Interviewer: The target is Protein C10 from Anaeramoeba flamelloides: MTQIPELSEEKALEAIKEVIAQFDLTENEEKMKVAKEEAGSDLQKMLQIVMPVAIEIQKPIAKKYGFTEDQLGLTQFTMAIKKWEATNEEIKKYGNQLKAKYMPKMN

The starting nanobody, numbered sequentially, is: QVQLVESGGGLVQAGDSLRLSCAASGRTSSAYTAGWFRQALGKEREFVAVIMALYDFTYYTDSVKGRFTISRDNAKNTVYLQMNSLKPEDTAVYYCARSNKAYIPNVGNEDEYDYWGQGTQVTVSS

Computed backbone of the complex, before any changes:
Amino acid sequence: MTQIPELSEEKALEAIKEVIAQFDLTENEEKMKVAKEEAGSDLQKMLQIVMPVAIEIQKPIAKKYGFTEDQLGLTQFTMAIKKWEATNEEIKKYGNQLKAKYMPKMN
Amino acid sequence: QVQLVESGGGLVQAGDSLRLSCAASGRTSSAYTAGWFRQALGKEREFVAVIMALYDFTYYTDSVKGRFTISRDNAKNTVYLQMNSLKPEDTAVYYCARSNKAYIPNVGNEDEYDYWGQGTQVTVSS
């Protein structure tokens, strides 16, 4: 994998805001809540139960921004956004909000 | 296509710290999951730590939690393992590994990792 699609700073901000908005939809909040309740505080169960739900919520947004709708595309999508966190505080704030959506703080 | 080279191993005393580095070269991607495994003499290689491509999520085997920290520097294409409060039972050859997947639900399954380094020896004397 020698090529990663890029996002401009403006598009990266739009994309992460759109991802956050998708997690905030009532249907998706409920899916995440059910998954987190099933996983509890077990980090292995979080990887097996919660992460797949979070991935499926994000895939359509990655596709909208030109990335493949699979693990590779989602990975490249998140990396294209993350590179702006060092120089854009707003993107960094949204990145932290996104991590809070599916990662347990206790671990 | 990707070559991983570990460094930073050595002989230390119990309680010491070491930082291992894993530099990647060749045709590389910054969208990767990276892990560390270790193999003590006479034992099977075991999972130590992983940092996932997806938002840098980390996970550690129980025996190293709170003592070891995995991190990476994408600009240098290098992954690190900071090992604090080392114990004789940490003595092993440490291998870095990389996967093209965004996350790995079964972190100890070696088949999930596409590239492996040659290993670096860490020896902790009492």

Designer: Every structure and change in binding described here is predicted, not measured.

Interviewer: Which way do the binder substitutions Asp56→Tyr, Tyr59→Ser and Ala102→Leu shift affinity?

Designer: Downward, by prediction. Originally, CDR2's Asp56 forms a salt bridge with target Lys82, Tyr59 touches target Leu43, and CDR3's Ala102 meets target Thr75. The variant has no reliable pose, though losing that charge pair may hurt.

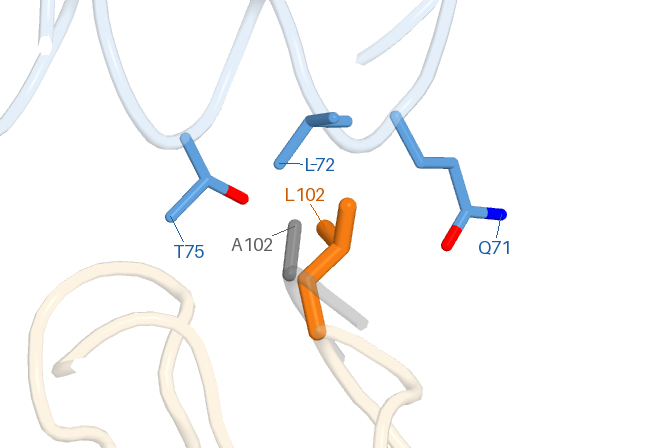
Ala102→Leu near target Gln71, Leu72 and Thr75, with the old side chain gray, the new orange and target residues blue. Each close-up shows one of several predicted models, with close polar atoms joined by dashes; the description keeps to bonds found in a majority of the models.

Interviewer: Do Ser29→Leu and Tyr103→Phe make the binder stickier?

Designer: No, likely unchanged. Position 29, in CDR1, makes no lasting contact. Phe103 loses target Gln71 but keeps target Met51 and Ile55, suggesting the ring matters more than the hydroxyl here.

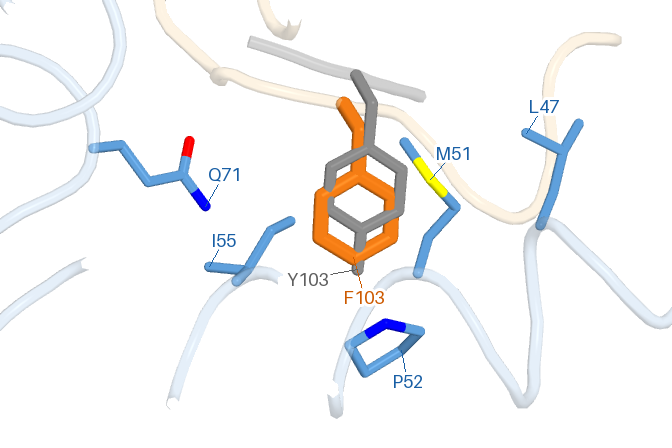
Tyr103→Phe beside target Met51, Ile55 and Gln71.

Interviewer: Would Tyr55→Phe with Ala102→Pro be a gain or a loss?

Designer: A predicted gain, making this the current lead. Phe55 retains the target's Thr78 and Tyr102 and adds its Met51, Ile55 and Gln58, plausibly because a nonpolar ring settles better there. Pro102 adds target Gln71 to Thr75 and may stiffen CDR3. Either could be responsible.

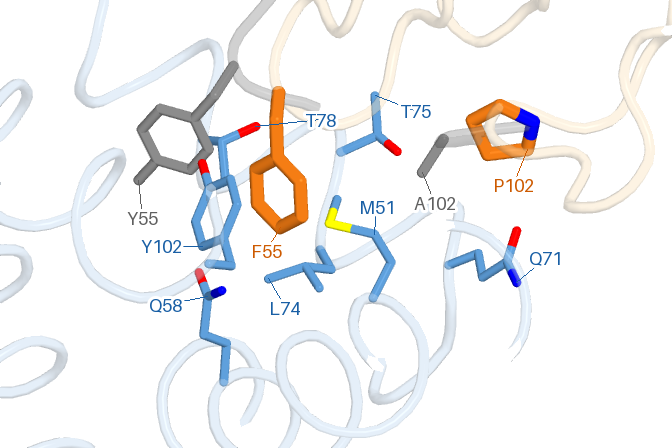
Tyr55→Phe and Ala102→Pro among target Met51, Gln58, Gln71 and Thr75.

Interviewer: Is the variant with Leu54→Asp, Pro102→Arg and Tyr103→Met a downgrade from the current lead?

Designer: Yes, a large predicted downgrade, with no dependable pose. In the lead, Leu54 rests against target Ile55, Leu74 and Thr75, and Tyr103 hydrogen-bonds to target Leu47's backbone. Introducing charges beside this largely hydrophobic surface is probably costly.

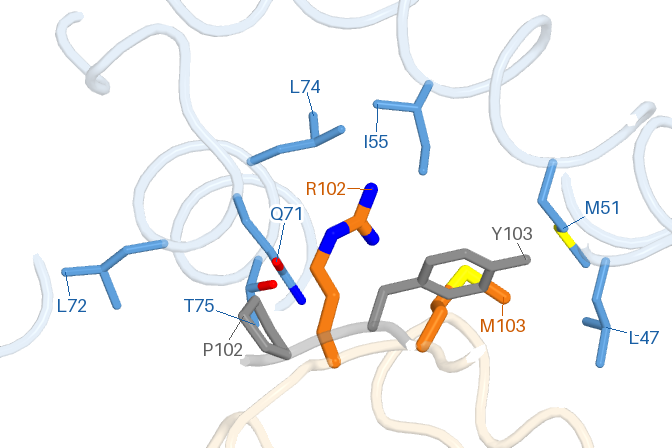
Pro102→Arg and Tyr103→Met near target Leu47, Met51 and Thr75.

Interviewer: How would Arg27→Tyr, Pro105→Ser and Glu112→Lys change engagement?

Designer: They leave predicted engagement about the same. Positions 27 and 112 have no steady partners. Ser105 keeps proline's backbone hydrogen bond to target Gln44 and contact with target Gln48, adding Leu47, so the ring seems dispensable.

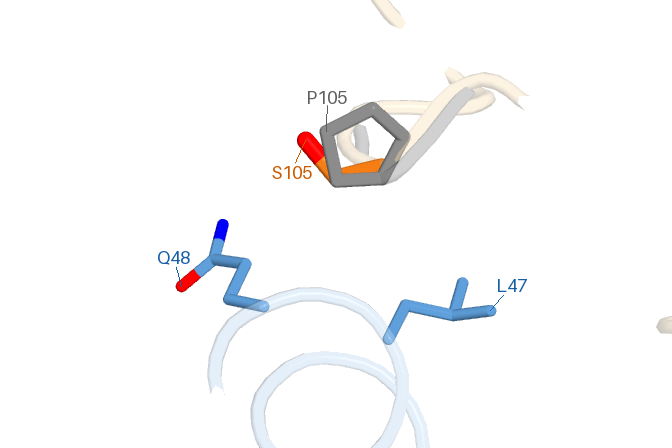
Pro105→Ser beside target Leu47 and Gln48.

Interviewer: With Leu54→Phe, Phe57→Asp and Tyr59→His, is binding tighter?

Designer: No, it is predicted to be far weaker. Phe57 lay against target Met46, Leu47 and Met103, an oily patch ill suited to aspartate, which only grazes Met46. Phe54 reaches target Met51 while Phe55 loses it, suggesting crowding. His59 adds target Leu47, but the Asp56 salt bridge disappears.

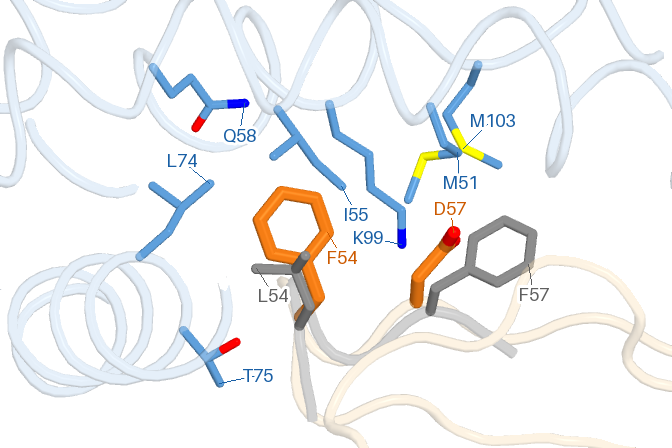
Leu54→Phe and Phe57→Asp near target Met51, Ile55 and Met103.

Interviewer: Which direction does affinity take with Phe55→Tyr and Tyr59→Arg?

Designer: It likely drops. Arg59 still touches target Leu43. Tyr55 hydrogen-bonds to target Gln58 but leaves target Met51 and Ile55, perhaps a poor exchange for hydrophobic packing, although the arginine may contribute.

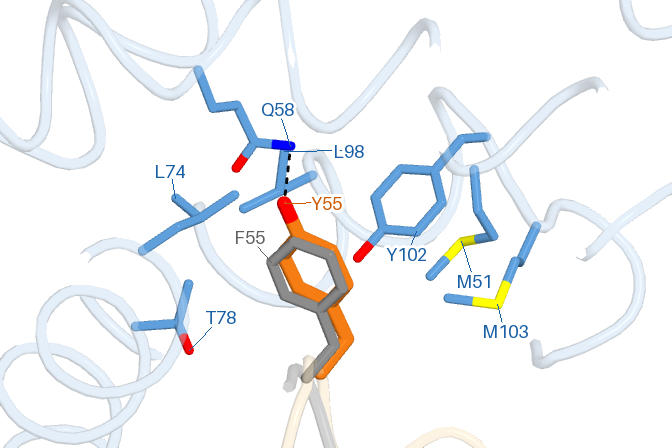
Phe55→Tyr near target Met51, Gln58 and Tyr102.

Interviewer: Are Pro102→Ser and Tyr103→Ser likely to add stickiness?

Designer: No, the binder is likely less sticky. Both serines hydrogen-bond to target Gln71, and Ser102 also to Thr75, but the tyrosine's packing against target Leu47, Met51 and Ile55 vanishes. Small polar groups apparently cannot replace that coverage.

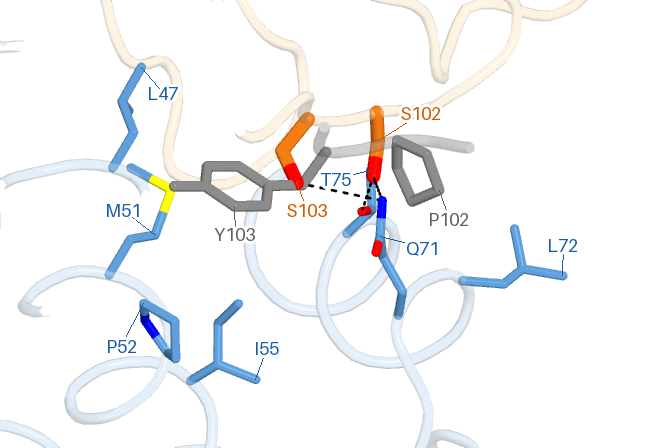
Pro102→Ser and Tyr103→Ser near target Met51, Gln71 and Thr75.

Interviewer: Are Ser30→Arg, Asn100→Arg and Lys101→Asn a gain or a loss?

Designer: A predicted gain, and this becomes the current lead. CDR1's Arg30 lies against target Met79, which serine scarcely reached, so its length may help. Arg100 finds no stable partner and Asn101 only brushes target Gln71. Their separate contributions are unclear.

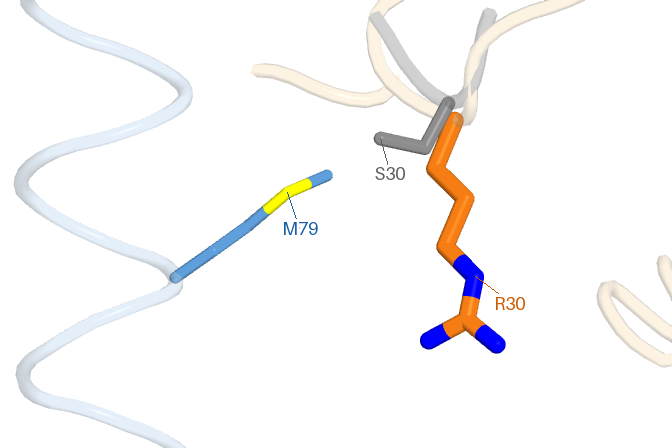
Ser30→Arg beside target Met79.

Interviewer: Should Arg27→Tyr, Pro105→Ser and Gly108→Asn count as a downgrade?

Designer: No, essentially a lateral move in the predictions. Position 27 loses only a faint touch on target Met1, Ser105 preserves the contacts with target Gln44 and Gln48, and Asn108, like glycine, has no regular partner.

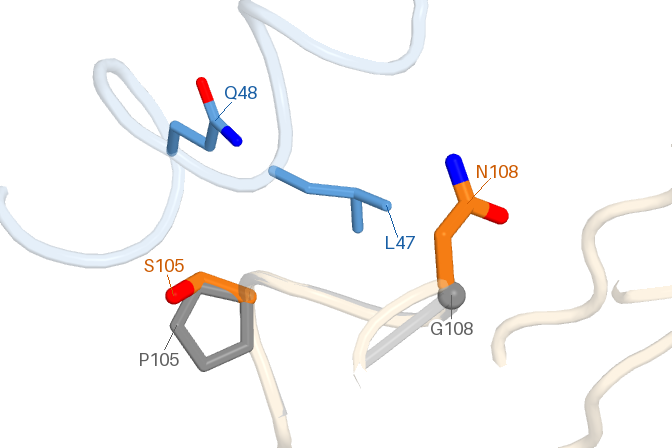
Pro105→Ser and Gly108→Asn near target Leu47 and Gln48.

Interviewer: What do Arg30→Ser, Phe55→Leu and Tyr103→Phe do to engagement?

Designer: They weaken it in the model. Ser30 hardly reaches target Met79, and the smaller Leu55 loses target Ile55 and Met103. Phe103 keeps its hydrophobic contacts but loses hydrogen bonds to target Leu47 and Gln71. It was tolerated earlier, so the other substitutions may matter more.

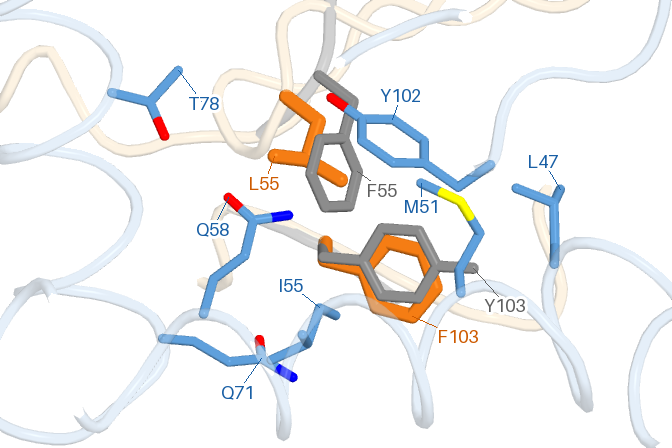
Phe55→Leu and Tyr103→Phe near target Leu47, Ile55 and Gln71.

Interviewer: Does the variant with Arg27→Ser, Ala31→Thr and Val107→Tyr bind more tightly?

Designer: No, about as tightly, by prediction. Ser27 has no steady contact, Thr31 adds target Leu72 to Thr75, and Tyr107 leans on target Leu47, which valine only skimmed. Losing the hydrogen bond from binder Asn106 to target Gln48 may offset that packing.

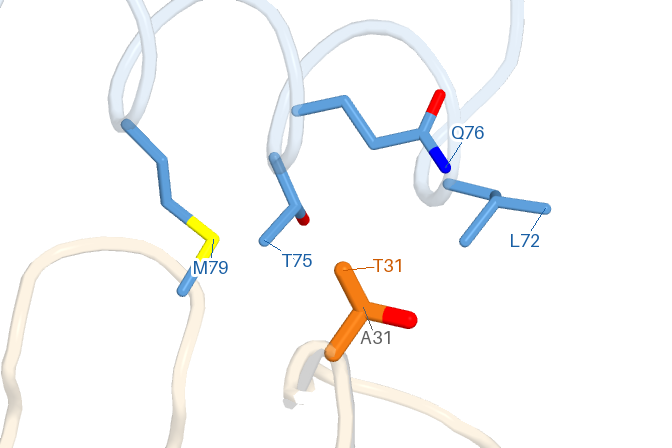
Ala31→Thr beside target Leu72 and Thr75.

Interviewer: Where does affinity go with Arg30→Ser, Phe55→Tyr and Pro102→Ala?

Designer: Sharply downward, in the predictions. All restore starting residues. Ser30 nearly loses target Met79, Ala102 loses target Gln71, and Tyr55 gives up target Ile55 and Met103 while hydrogen-bonding to Gln58. This supports the replaced residues as a group.

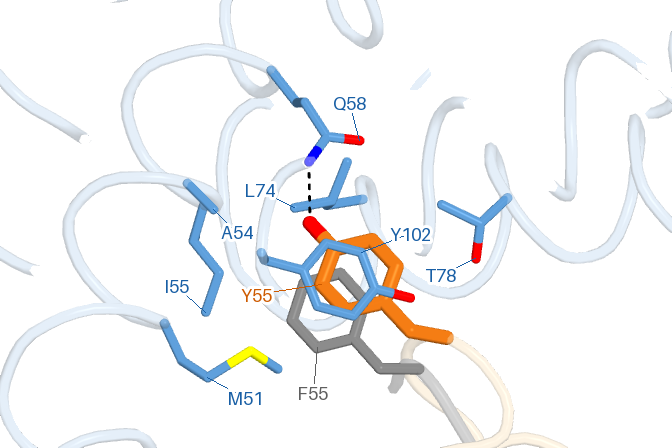
Phe55→Tyr near target Ile55, Gln58 and Thr78.

Interviewer: Would Asp56→Trp and Asn106→Thr make it stickier?

Designer: No, likely less sticky. Trp56 lies against target Lys82 but cannot pair with its charge, and Thr106 loses asparagine's hydrogen bond to target Gln48. Either lost polar interaction could explain the drop.

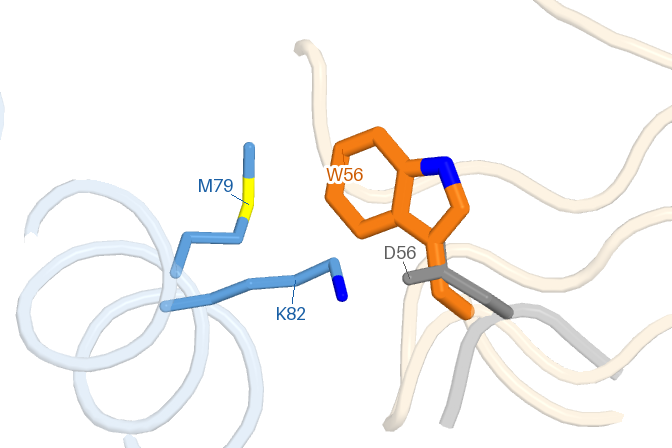
Asp56→Trp beside target Met79 and Lys82.

Interviewer: Is Pro105→Ser with Val107→Pro a gain or a loss?

Designer: Neither, as modelled. Ser105 keeps proline's contacts, Pro107 settles against target Leu47, and Arg30 picks up target Ile4. However, Asn106 loses its bond to target Gln48, possibly cancelling the benefit.

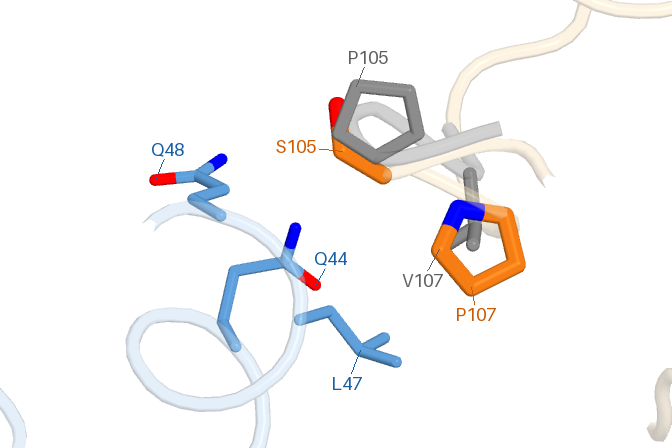
Pro105→Ser and Val107→Pro near target Gln44, Leu47 and Gln48.

Interviewer: Are Met52→Tyr, Phe55→Ser and Pro102→Ile a downgrade?

Designer: Yes, a severe predicted one, leaving no trustworthy pose. Met52 only grazed target Leu47, but Phe55 covered the target's Met51, Ile55, Tyr102 and Met103, which serine is probably too small and polar to do. Extra bulk at 52 or 102 may also interfere.

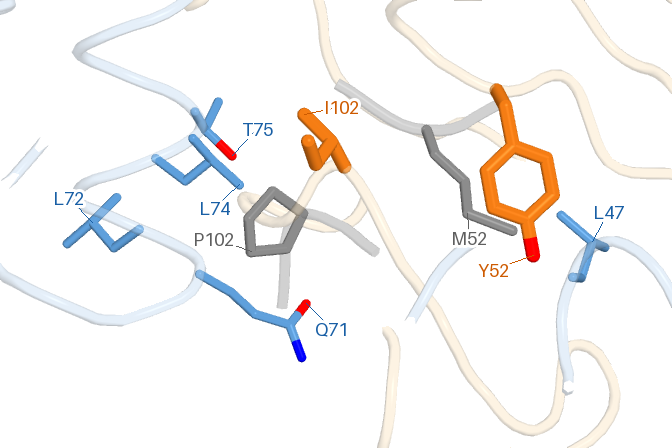
Met52→Tyr and Pro102→Ile near target Leu47, Gln71 and Thr75.

Interviewer: How would Phe57→Val, Val107→Pro and Gly108→Asn affect engagement?

Designer: They strengthen predicted engagement, giving a new lead. Pro107 packs against target Leu47, Asn108 hydrogen-bonds to target Gln44, and Asn106 keeps its bond to target Gln48. Yet Val57 gives up most of phenylalanine's packing, and Pro105 loses its contacts. Pro107 and Asn108 each appeared in neutral trials, so the combination may matter, but the contacts do not settle why.

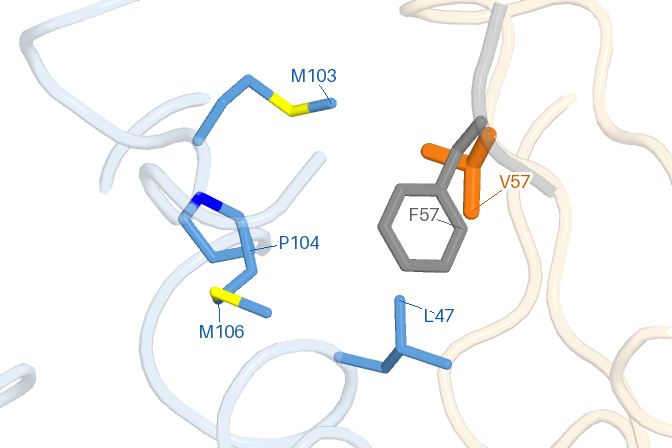
Phe57→Val near target Leu47, Met103 and Met106.

Interviewer: Which design is best overall?

Designer: That one, with a confidently modelled interface and far better predicted binding than the start. It carries Ser30→Arg, Tyr55→Phe, Phe57→Val, Asn100→Arg, Lys101→Asn, Ala102→Pro, Val107→Pro and Gly108→Asn.

Its sequence is: QVQLVESGGGLVQAGDSLRLSCAASGRTSRAYTAGWFRQALGKEREFVAVIMALFDVTYYTDSVKGRFTISRDNAKNTVYLQMNSLKPEDTAVYYCARSRNPYIPNPNNEDEYDYWGQGTQVTVSS

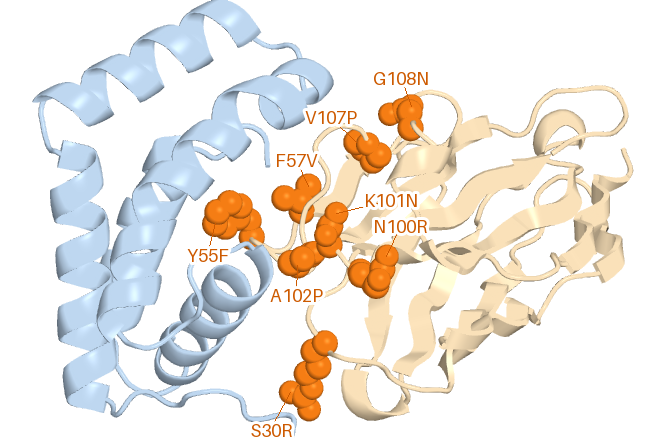
The final complex, with the target pale blue, the binder pale orange and side chains that differ from the start as orange spheres.

Interviewer: What does this target want from a binder?

Designer: The predictions favor hydrophobic coverage of its helices: binder Leu54 and Phe55 around target Ile55, an aromatic ring at binder 103 over target Leu47, Met51 and Ile55, and compact Pro102 against target Gln71 and Thr75. Binder Tyr59 and Pro107 add packing on target Leu47.

Around that core, they favor specific polar pairs: binder Asp56 with target Lys82, binder Asn106 with target Gln48, and binder Asn108 with target Gln44. Arg30 may help, while binder positions 27 and 105 appear tolerant.

Since substitutions came in groups, the cautions are inferences: avoid aspartate at binder 54 or 57, bulk at 102, serine at 55 or 103, and losing the charge at 56. Trading hydrophobic packing for extra hydrogen bonds is generally disfavored in these predictions.